# Fitting a minibinder to a fungal kinase regulatory subunit

The surface covered by the binder was a patch of β-strands and adjoining loops, rich in tyrosine, histidine and aliphatic side chains. It belonged to the cyclin-dependent kinases regulatory subunit of *Rhizopus microsporus*, and the 74-residue minibinder met it with two helices and their connecting loop.

Target sequence: MERVQKQKDVLDYEDKITYSSRYFDDIYEYRHVILPLEIARWLPHHGLMTEEECRALGVSQSVGWQHYMVHAPEPHILLFRRERDFLKKYPELAEKMKEEQEAKKREKEEELIKPRERDESMTTLSESSNAKPDAFVPEKP

Starting binder: MSKKENLSKEEQVIEELKDLEEKFEAFVEWFEEPLEKIAKGEKLPENGHINPGLMDWYVEYSKKRREKILKKLQ

Predicted complex (target, then binder):
């Protein structure tokens, strides 16, 4: 129940995730992301998540965001930061991270689908041909 | 037994408002020490854990949450 239910909740509610604009200091850029309850119930009881764990909950943002702090009474408010101007300062690293992220996502999807894909090739396979654009980053206000 | 099942609509709203205010107070207290350091010009911890923009957003977020809770009475 749990792993399948988690994936279903993420798929059903990822469009309800709210993304803030960015804000800055001299060192970092910041943003926060608010998870709907249906996804937030799957947060770990303890602490910070890796970038991969955040993406598994449906968070869609560019690479390099670090889940750096938790307000314990409201863990569904995900607080993110990364080095200021990260994508501009490290474009080659960011591209590598993006490629790695996409490769992991593809590998994970193949693992989940492998037993079923052989007999379900007719279902809305738009997942493969209509892959959503790589343009990513609803960071504009 | 679940007390939420026995509460009237007004009682449920009052409980939600109390919960919201407790979270708001906790958030402000959580920011109190770092904000004092900024006001004194002291170095922030390496974590860079506060930025005034987060507090500005949280105040607005709490206000919108309060309005949404109050709408349940309409």
């Amino acid at each position: 129940m749990e792993r399948v239910q988690k994936q279903k909740d993420v798929l059903d509610y990822e469009d309800k995730i709210t993304y803030s604009s960015r804000y800055f200091d001299d060192i970092y850029e910041y943003r926060h992301v608010i998870l709907p309850l249906e996804i937030a119930r799957w947060l770990p009881h303890h602490g910070l998540m890796t970038e991969e764990e955040c993406r598994a909950l449906g968070v869609s943002q560019s690479v390099g965001w670090q889940h750096y702090m938790v307000h314990a009474p409201e863990p569904h408010i995900l607080l993110f930061r990364r080095e200021r101007d990260f994508l501009k300062k490290y474009p080659e690293l960011a591209e590598k991270m993006k490629e790695e992220q996409e490769a992991k996502k593809r590998e994970k999807e193949e693992e989940l689908i492998k037993p079923r894909e052989r007999d379900e090739s007719m279902t809305t396979l738009s997942e493969s041909s209509n892959a959503k654009p790589d343009a990513f980053v609803p960071e504009k206000p | 037994m679940s007390k939420k099942e026995n509460l009237s609509k007004e009682e449920q709203v009052i409980e939600e408002l109390k919960d919201l205010e407790e979270k708001f107070e906790a958030f402000v207290e959580w920011f109190e020490e770092p904000l004092e350091k900024i006001a004194k010009g002291e170095k922030l911890p390496e974590n860079g854990h506060i930025n005034p923009g987060l507090m500005d957003w949280y105040v607005e977020y709490s206000k919108k949450r309060r309005e949404k809770i109050l709408k349940k009475l309409q």

The binder's first helix presented Lys23, Phe27 and Trp30, its loop Asn51, and its second helix Leu54, Trp57, Tyr58 and Tyr61. Each candidate was made from, and compared with, the best design so far, called the parent sequence. All structures and binding outcomes here were computed, not measured.

## 1. N51L, G53R, Y61F

Binder Asn51 packed against target Tyr23 and Tyr30 and hydrogen-bonded to the Phe24 backbone, while Gly53 grazed Tyr23. Tyr61 lay against target Ile34 and Ile77 and hydrogen-bonded to His76. The candidate was predicted to bind far more weakly, and no reliable pose emerged. Leucine cannot make asparagine's side-chain hydrogen bonds, and arginine may have crowded the interface.

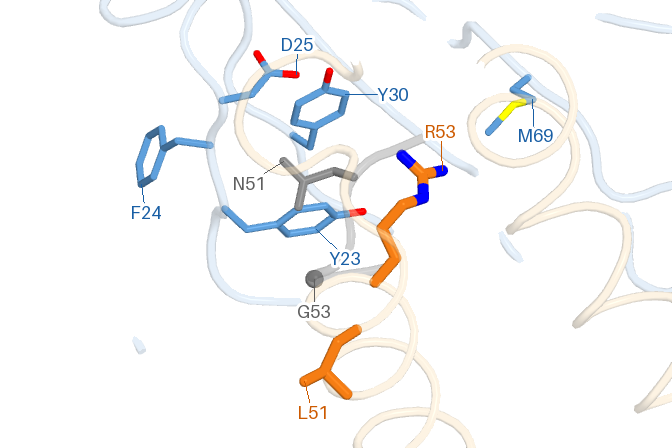
N51L and G53R overlaid on the parent's pose, with old side chains gray, new ones orange and target residues, including Tyr23, Phe24 and Tyr30, blue. Only one of the repeated predictions is pictured each time, with dashes for its possible hydrogen bonds; the text counts only contacts that most of the models share.

## 2. K23L, A26T, N51D, Y61K

On the first helix, Lys23 rested against target Pro73 and Glu74, and Ala26 brushed His71 and Pro73. Mutating them along with Asn51 and Tyr61 was expected to reduce affinity sharply. The binder's placement became uncertain, but lysine was plausibly a poor substitute for a ring covering two target isoleucines.

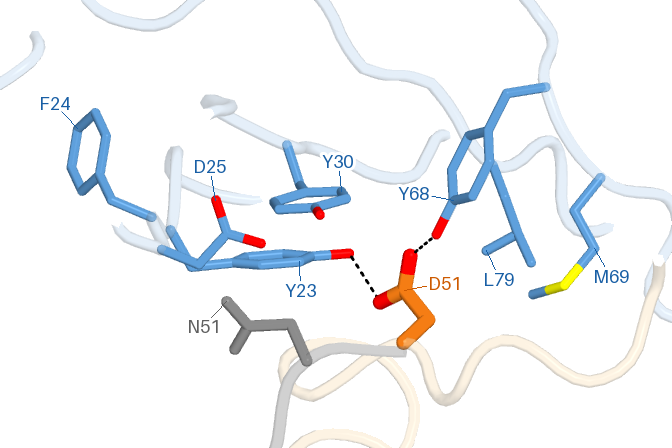
N51D near target Tyr23, Asp25 and Tyr30.

## 3. K23R, E46T, N51D

Binder Lys23 and Asn51 changed again, now with loop residue Glu46, which skimmed target Tyr28 and Arg81. Much weaker binding was predicted, without a dependable pose. Aspartate may have been unwelcome near target Asp25, although its effect was not isolated.

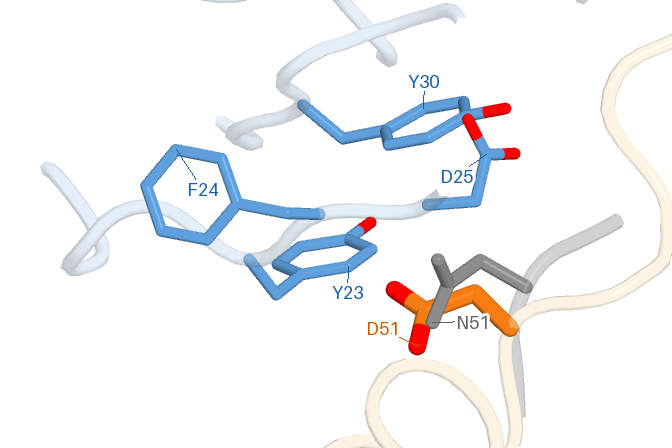
N51D overlaid on the parent's pose beside target Tyr23, Phe24, Asp25 and Tyr30.

## 4. A26S, F27Y, N51D, L54A

Binder Phe27 leaned on target His71, and Leu54 on Tyr23 and Leu79. Replacing both, together with Ala26 and Asn51, was expected to reduce affinity.

Ser26 and the Tyr27 backbone now hydrogen-bonded to target His71, and Asp51 to target Tyr23 and Tyr68, whereas Ala54 scarcely reached Tyr23 and His32. Interface hydrogen bonds must first displace bonds to water, so these may have yielded too little to offset the lost packing.

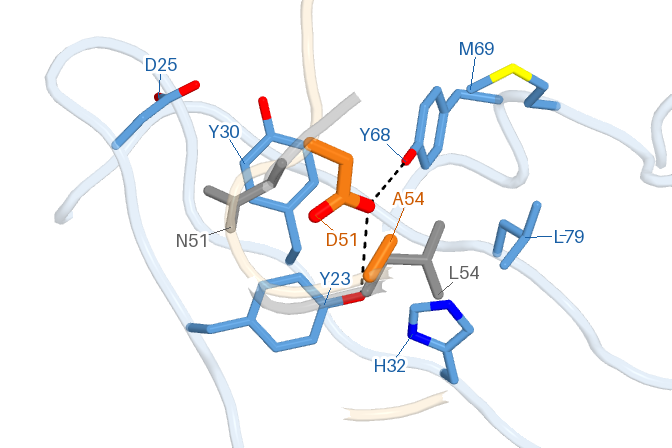
N51D and L54A among target Tyr23, Tyr30, Tyr68 and Leu79.

## 5. F27M, L54Y

The binder ring against target His71 became a flexible methionine, and the leucine against Tyr23 and Leu79 became tyrosine. This candidate was predicted to bind more weakly.

Met27 still met His71, while Tyr54 contacted target Tyr23, His32, Ile77 and Leu79 and hydrogen-bonded to His71. Gains elsewhere included a salt bridge from binder Arg65 to target Glu74, although Tyr61 lost target Ile34. These contacts did not readily explain the result.

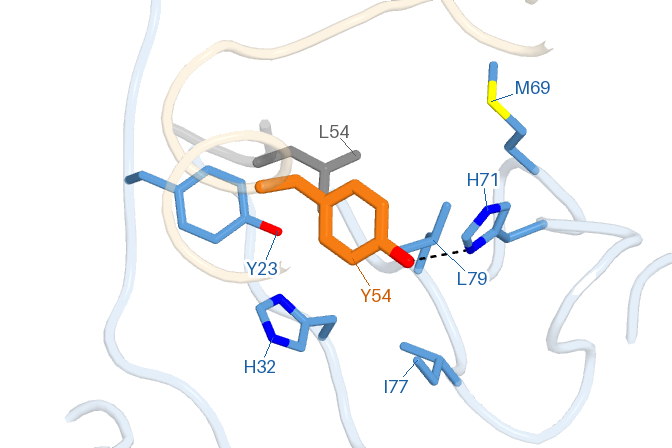
L54Y with target Tyr23, His32, His71, Ile77 and Leu79.

## 6. E46N, Y58D, Y61F

Binder Tyr58 lay against target Glu74 and Ile77 and hydrogen-bonded to the glutamate. Its mutation, alongside peripheral Glu46 and Tyr61, was expected to reduce affinity greatly. No trustworthy pose remained. Aspartate probably both sacrificed packing and repelled Glu74.

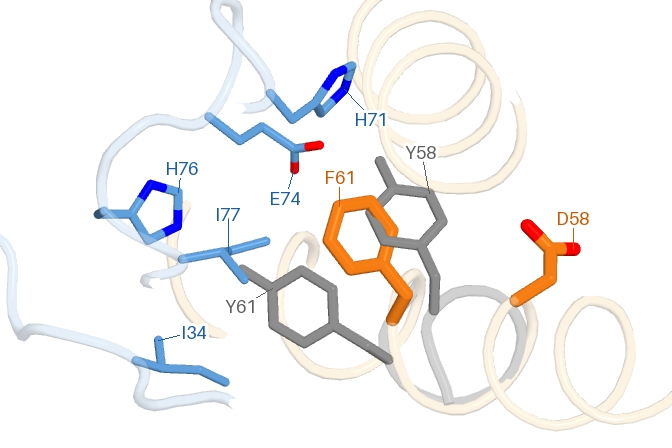
Y58D and Y61F overlaid on the parent's pose near target Ile34, Glu74 and Ile77.

## 7. K23A, N47K, G48V, L54F

In the binder loop, Asn47 lightly touched target Tyr68 and Arg81, and Gly48 had no lasting contact. With these and the packing residues Lys23 and Leu54 replaced, far weaker binding was predicted. The complex was poorly defined; lost packing on target Pro73 or an awkward ring at position 54 could have contributed.

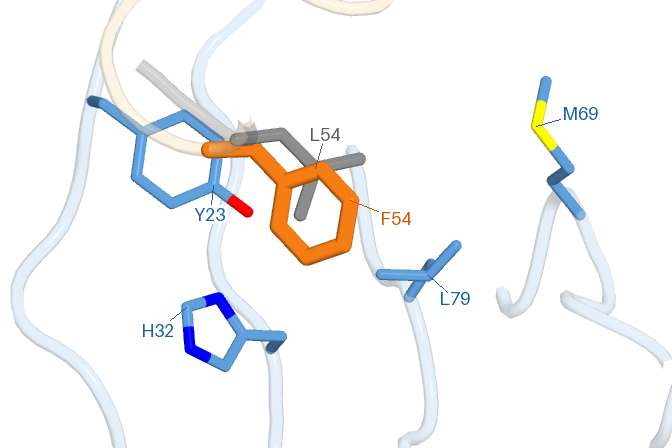
L54F beside target Tyr23, His32, Met69 and Leu79.

## 8. F27Y, G48K, H49F, L54S

Binder His49 only grazed target Tyr68 and Arg81. It changed with its neighbor Gly48 and with Phe27 and Leu54, which covered target His71, Tyr23 and Leu79. The candidate was predicted to bind much more weakly and could not be placed reliably. Serine, like alanine, may have been too short at position 54.

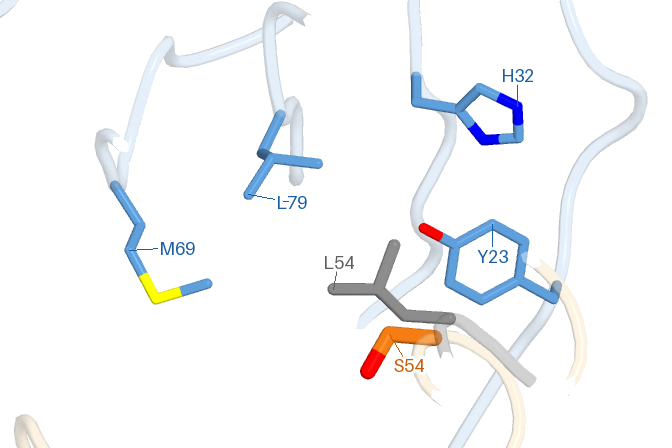
L54S beside target Tyr23, His32, Met69 and Leu79.

## 9. K23E, L54A, Y58R, Y61F

All four original residues contacted the target, Lys23 and Tyr58 sharing its Glu74. The mutations were expected to reduce affinity steeply. With no credible pose, likely explanations included repulsion between binder Glu23 and target Glu74, and thinner packing along the second helix.

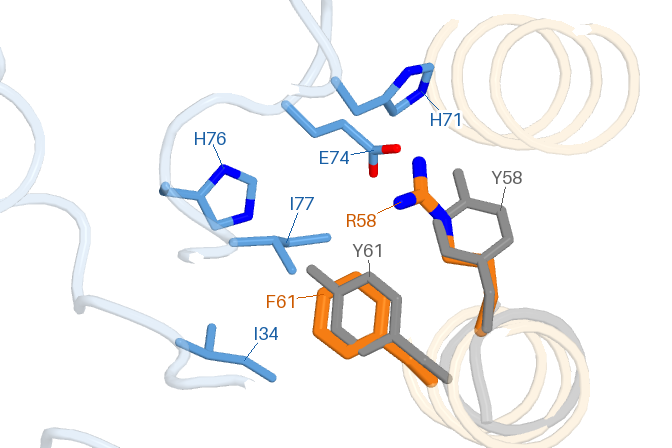
Y58R and Y61F overlaid on the parent's pose near target Ile34, Glu74 and Ile77.

## 10. N47Q, G48K, W57Y, Y61K

Binder Trp57 hydrogen-bonded to target His32 and, with Tyr61, covered Ile34 and Ile77. Replacing both rings and two loop residues gave a candidate predicted to bind far more weakly. Its geometry was unresolved, but a smaller ring and a charged side chain would probably have covered these isoleucines poorly.

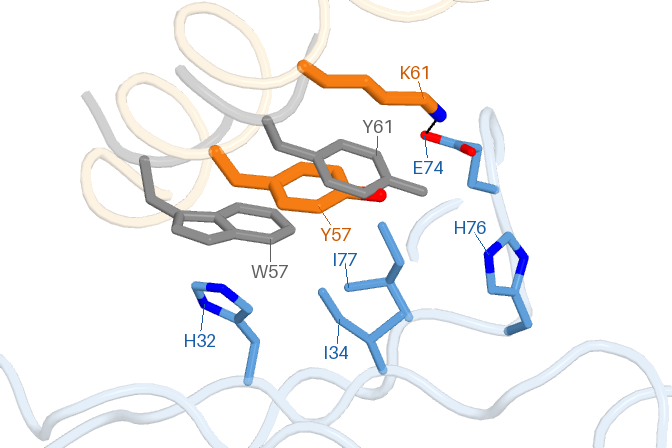
W57Y and Y61K with target His32, Ile34 and Ile77.

## 11. I38V, N47E, G48W, I50H

Binder Ile38 and Gly48 had no persistent target contact; Asn47 brushed target Tyr68 and Arg81, and Ile50 brushed Asp25 and Tyr30. Together, the mutations were expected to enhance affinity, and all four entered the parent sequence.

Trp48 settled against target Met69, and binder Arg65 gained a salt bridge to Glu74. Glu47 only skimmed target Arg81, while Val38 and His50 made no steady contact. Aromatic rings pair well with methionine's polarizable side chain, which may have helped, although no mutation was tested alone.

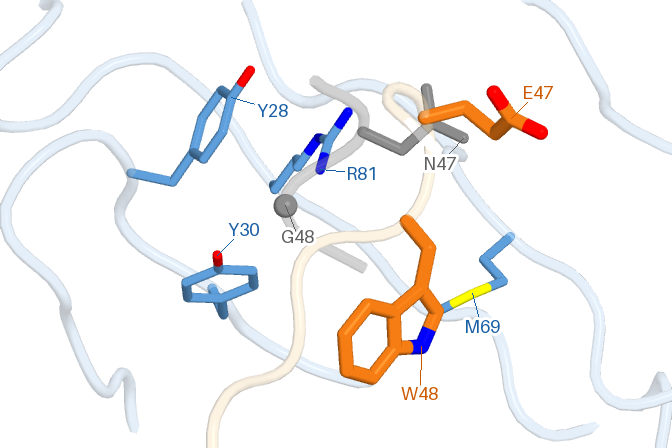
N47E and G48W near target Tyr28, Tyr30, Met69 and Arg81.

## 12. F27K, Y58E, K64Y

Binder Phe27 contacted target His71, Tyr58 engaged Glu74 and Ile77, and Lys64 had no regular partner. Binding was predicted to be much weaker, and no convincing pose was found. Exchanging two rings for charges probably removed packing and set one glutamate against another.

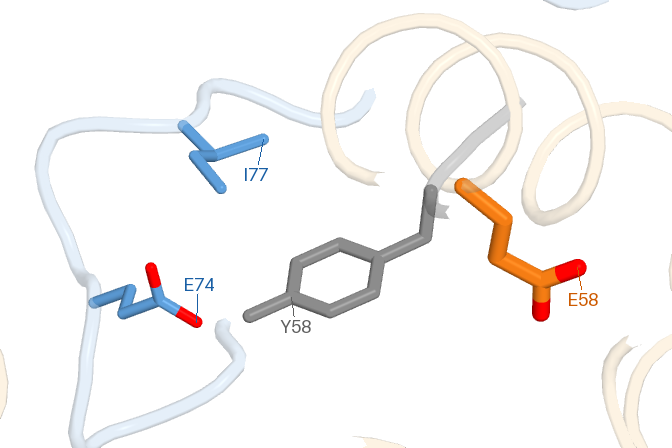
Y58E overlaid on the parent's pose beside target Glu74 and Ile77.

## 13. E47G, W48Y, L54Q

In the parent sequence, Glu47 grazed target Arg81, Trp48 rested on Met69, and Leu54 now lay against His32. The candidate was predicted to bind more tightly and became the parent sequence.

Gln54 hydrogen-bonded to target Tyr68, while Gly47 and Tyr48 only brushed Met69. Binder Trp30 gained packing on target Ala72 and Pro73, His49 exchanged target Asp25 and Tyr28 for Tyr68, and Asn51 lost target Tyr23. Glutamine offers reach with a polar tip, and glycine may have let the loop resettle. Close packing at position 48 was apparently dispensable.

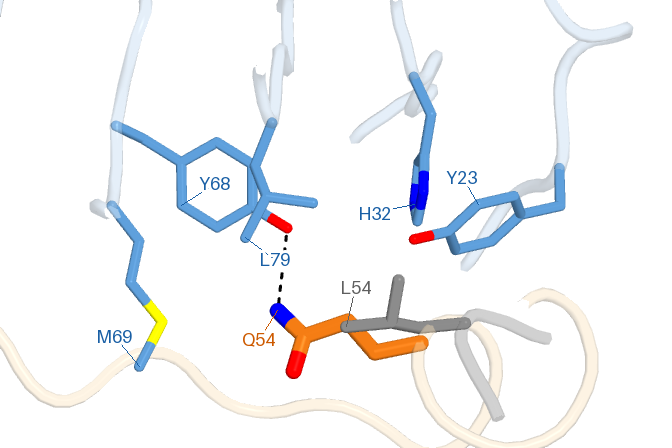
L54Q among target Tyr23, His32, Tyr68 and Leu79.

## 14. K23W, F27Y, G47N

Binder Lys23 lay against target Glu74, Phe27 against His71 and Pro73, and Gly47 just reached Met69. Mutating them was expected to reduce affinity markedly. The pose was indeterminate, but larger side chains on the first helix may have crowded the target loop.

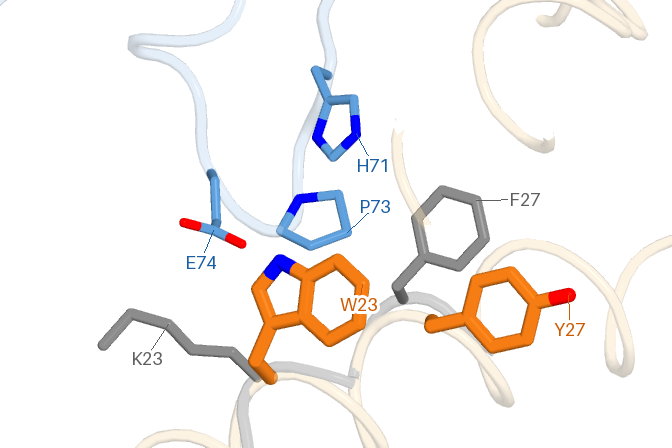
K23W and F27Y overlaid on the parent's pose near target His71, Pro73 and Glu74.

## 15. Y48G, Y58T, R65A

Binder Tyr48 skimmed target Met69. Tyr58 contacted target His71 and Ile77 and hydrogen-bonded to Glu74, also the salt-bridge partner of binder Arg65. With all three shortened, the candidate was predicted to bind far more weakly. It lacked a reliable pose, perhaps because Glu74 had lost both polar partners.

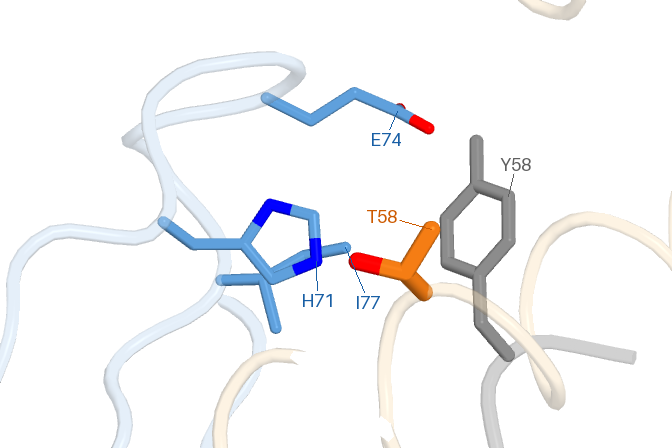
Y58T overlaid on the parent's pose beside target His71, Glu74 and Ile77.

## 16. F27W, G47I, Q54A, Y58F

Binder Gln54 and Tyr58 hydrogen-bonded to target Tyr68 and Glu74, respectively, while Phe27 and Gly47 faced the same target loop. Their replacement was expected to reduce affinity severely. No pose was well supported. Neither alanine nor phenylalanine could preserve those bonds, and tryptophan may have been too bulky at position 27.

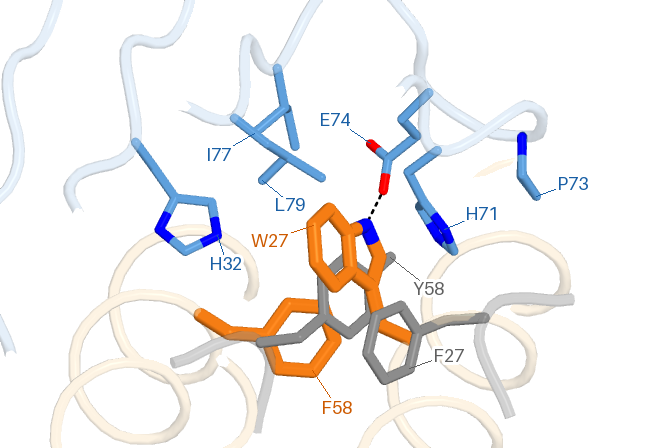
F27W and Y58F with target His71, Pro73, Glu74 and Ile77.

## 17. W57F, Y58G, R65E

Binder Trp57 spanned target Ser20, His32, Ile34 and Ile77, while Tyr58 and Arg65 held Glu74. Far weaker binding was predicted, with the binder's position in doubt. The mutations probably stripped away aromatic packing and turned a salt bridge into repulsion; glycine also tends to destabilize helices.

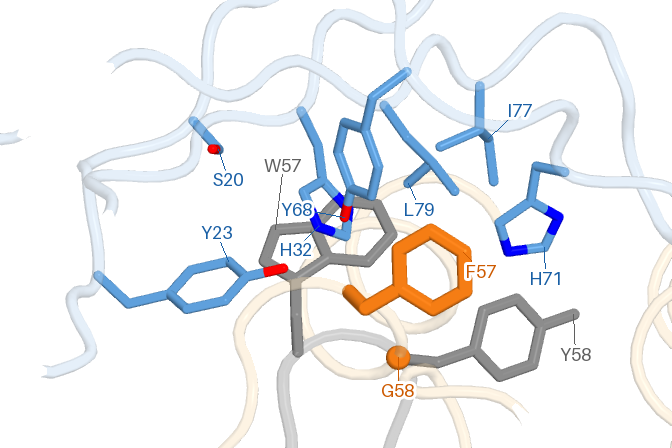
W57F and Y58G overlaid on the parent's pose near target Ser20, His32, His71 and Ile77.

## 18. D56E, Y61F

Binder Asp56 had no sustained target contact, and Tyr61 covered target Ile34 and Ile77, no longer hydrogen-bonding to His76. This pair of mutations was expected to enhance affinity, and both were kept.

Phe61 retained both isoleucine contacts, and Glu56 remained without a partner, so contacts alone did not explain the gain. Removing an unpaired hydroxyl may have suited the nonpolar patch, and glutamate favors helices more than aspartate does. The losses in candidates 1, 6 and 9 may therefore have reflected the mutations accompanying Y61F, or their different parent sequence.

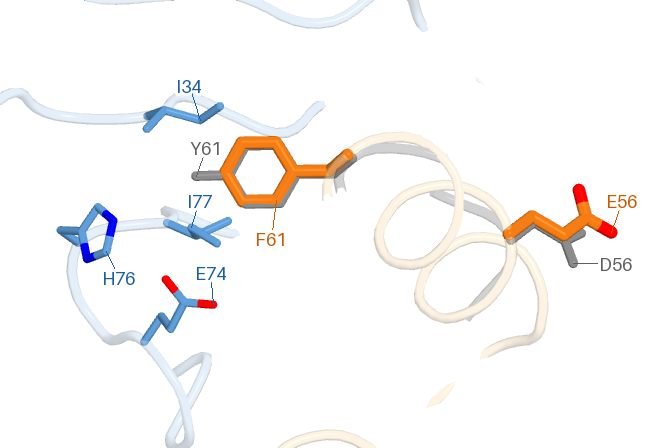
Y61F and D56E with target Ile34, Glu74, His76 and Ile77.

## The resulting design

Candidate 18 was the best overall, predicted to bind far more tightly than the starting binder through a confidently modelled interface. It carried I38V, N47G, G48Y, I50H, L54Q, D56E and Y61F.

Final binder: MSKKENLSKEEQVIEELKDLEEKFEAFVEWFEEPLEKVAKGEKLPEGYHHNPGQMEWYVEFSKKRREKILKKLQ

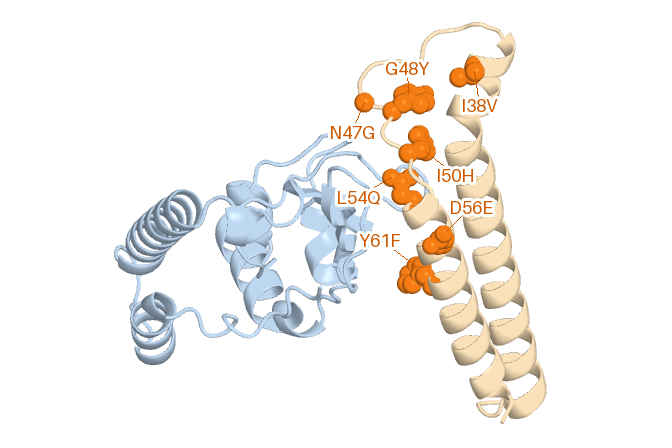
The final complex, with the target pale blue, the binder pale orange and side chains differing from the start as orange spheres.

## What this target wants from a binder

Because mutations always came in groups, preferences at single positions remained inferences. The predictions favored an aromatic core: binder Phe27 and the never-mutated Trp30 against the target loop around His71 and Pro73, and Trp57 and Phe61 over target Ile34 and Ile77. Around target Glu74, they favored a hydrogen-bonding ring at binder position 58 and positive side chains at 23 and 65.

Near target Tyr68, the preferred design used the neutral amides of binder Asn51 and Gln54 for hydrogen bonds, while His49 and His50 packed against target Tyr68 and Met69, respectively. Binder loop positions 47 and 48 accepted very different residues.

The predictions disfavored combinations that put charges in place of the core rings, acids near target Glu74, or very small or aromatic side chains at binder position 54. Every candidate that replaced Lys23, Phe27, Asn51, Trp57 or Tyr58 was predicted to bind more weakly, even when it gained new contacts.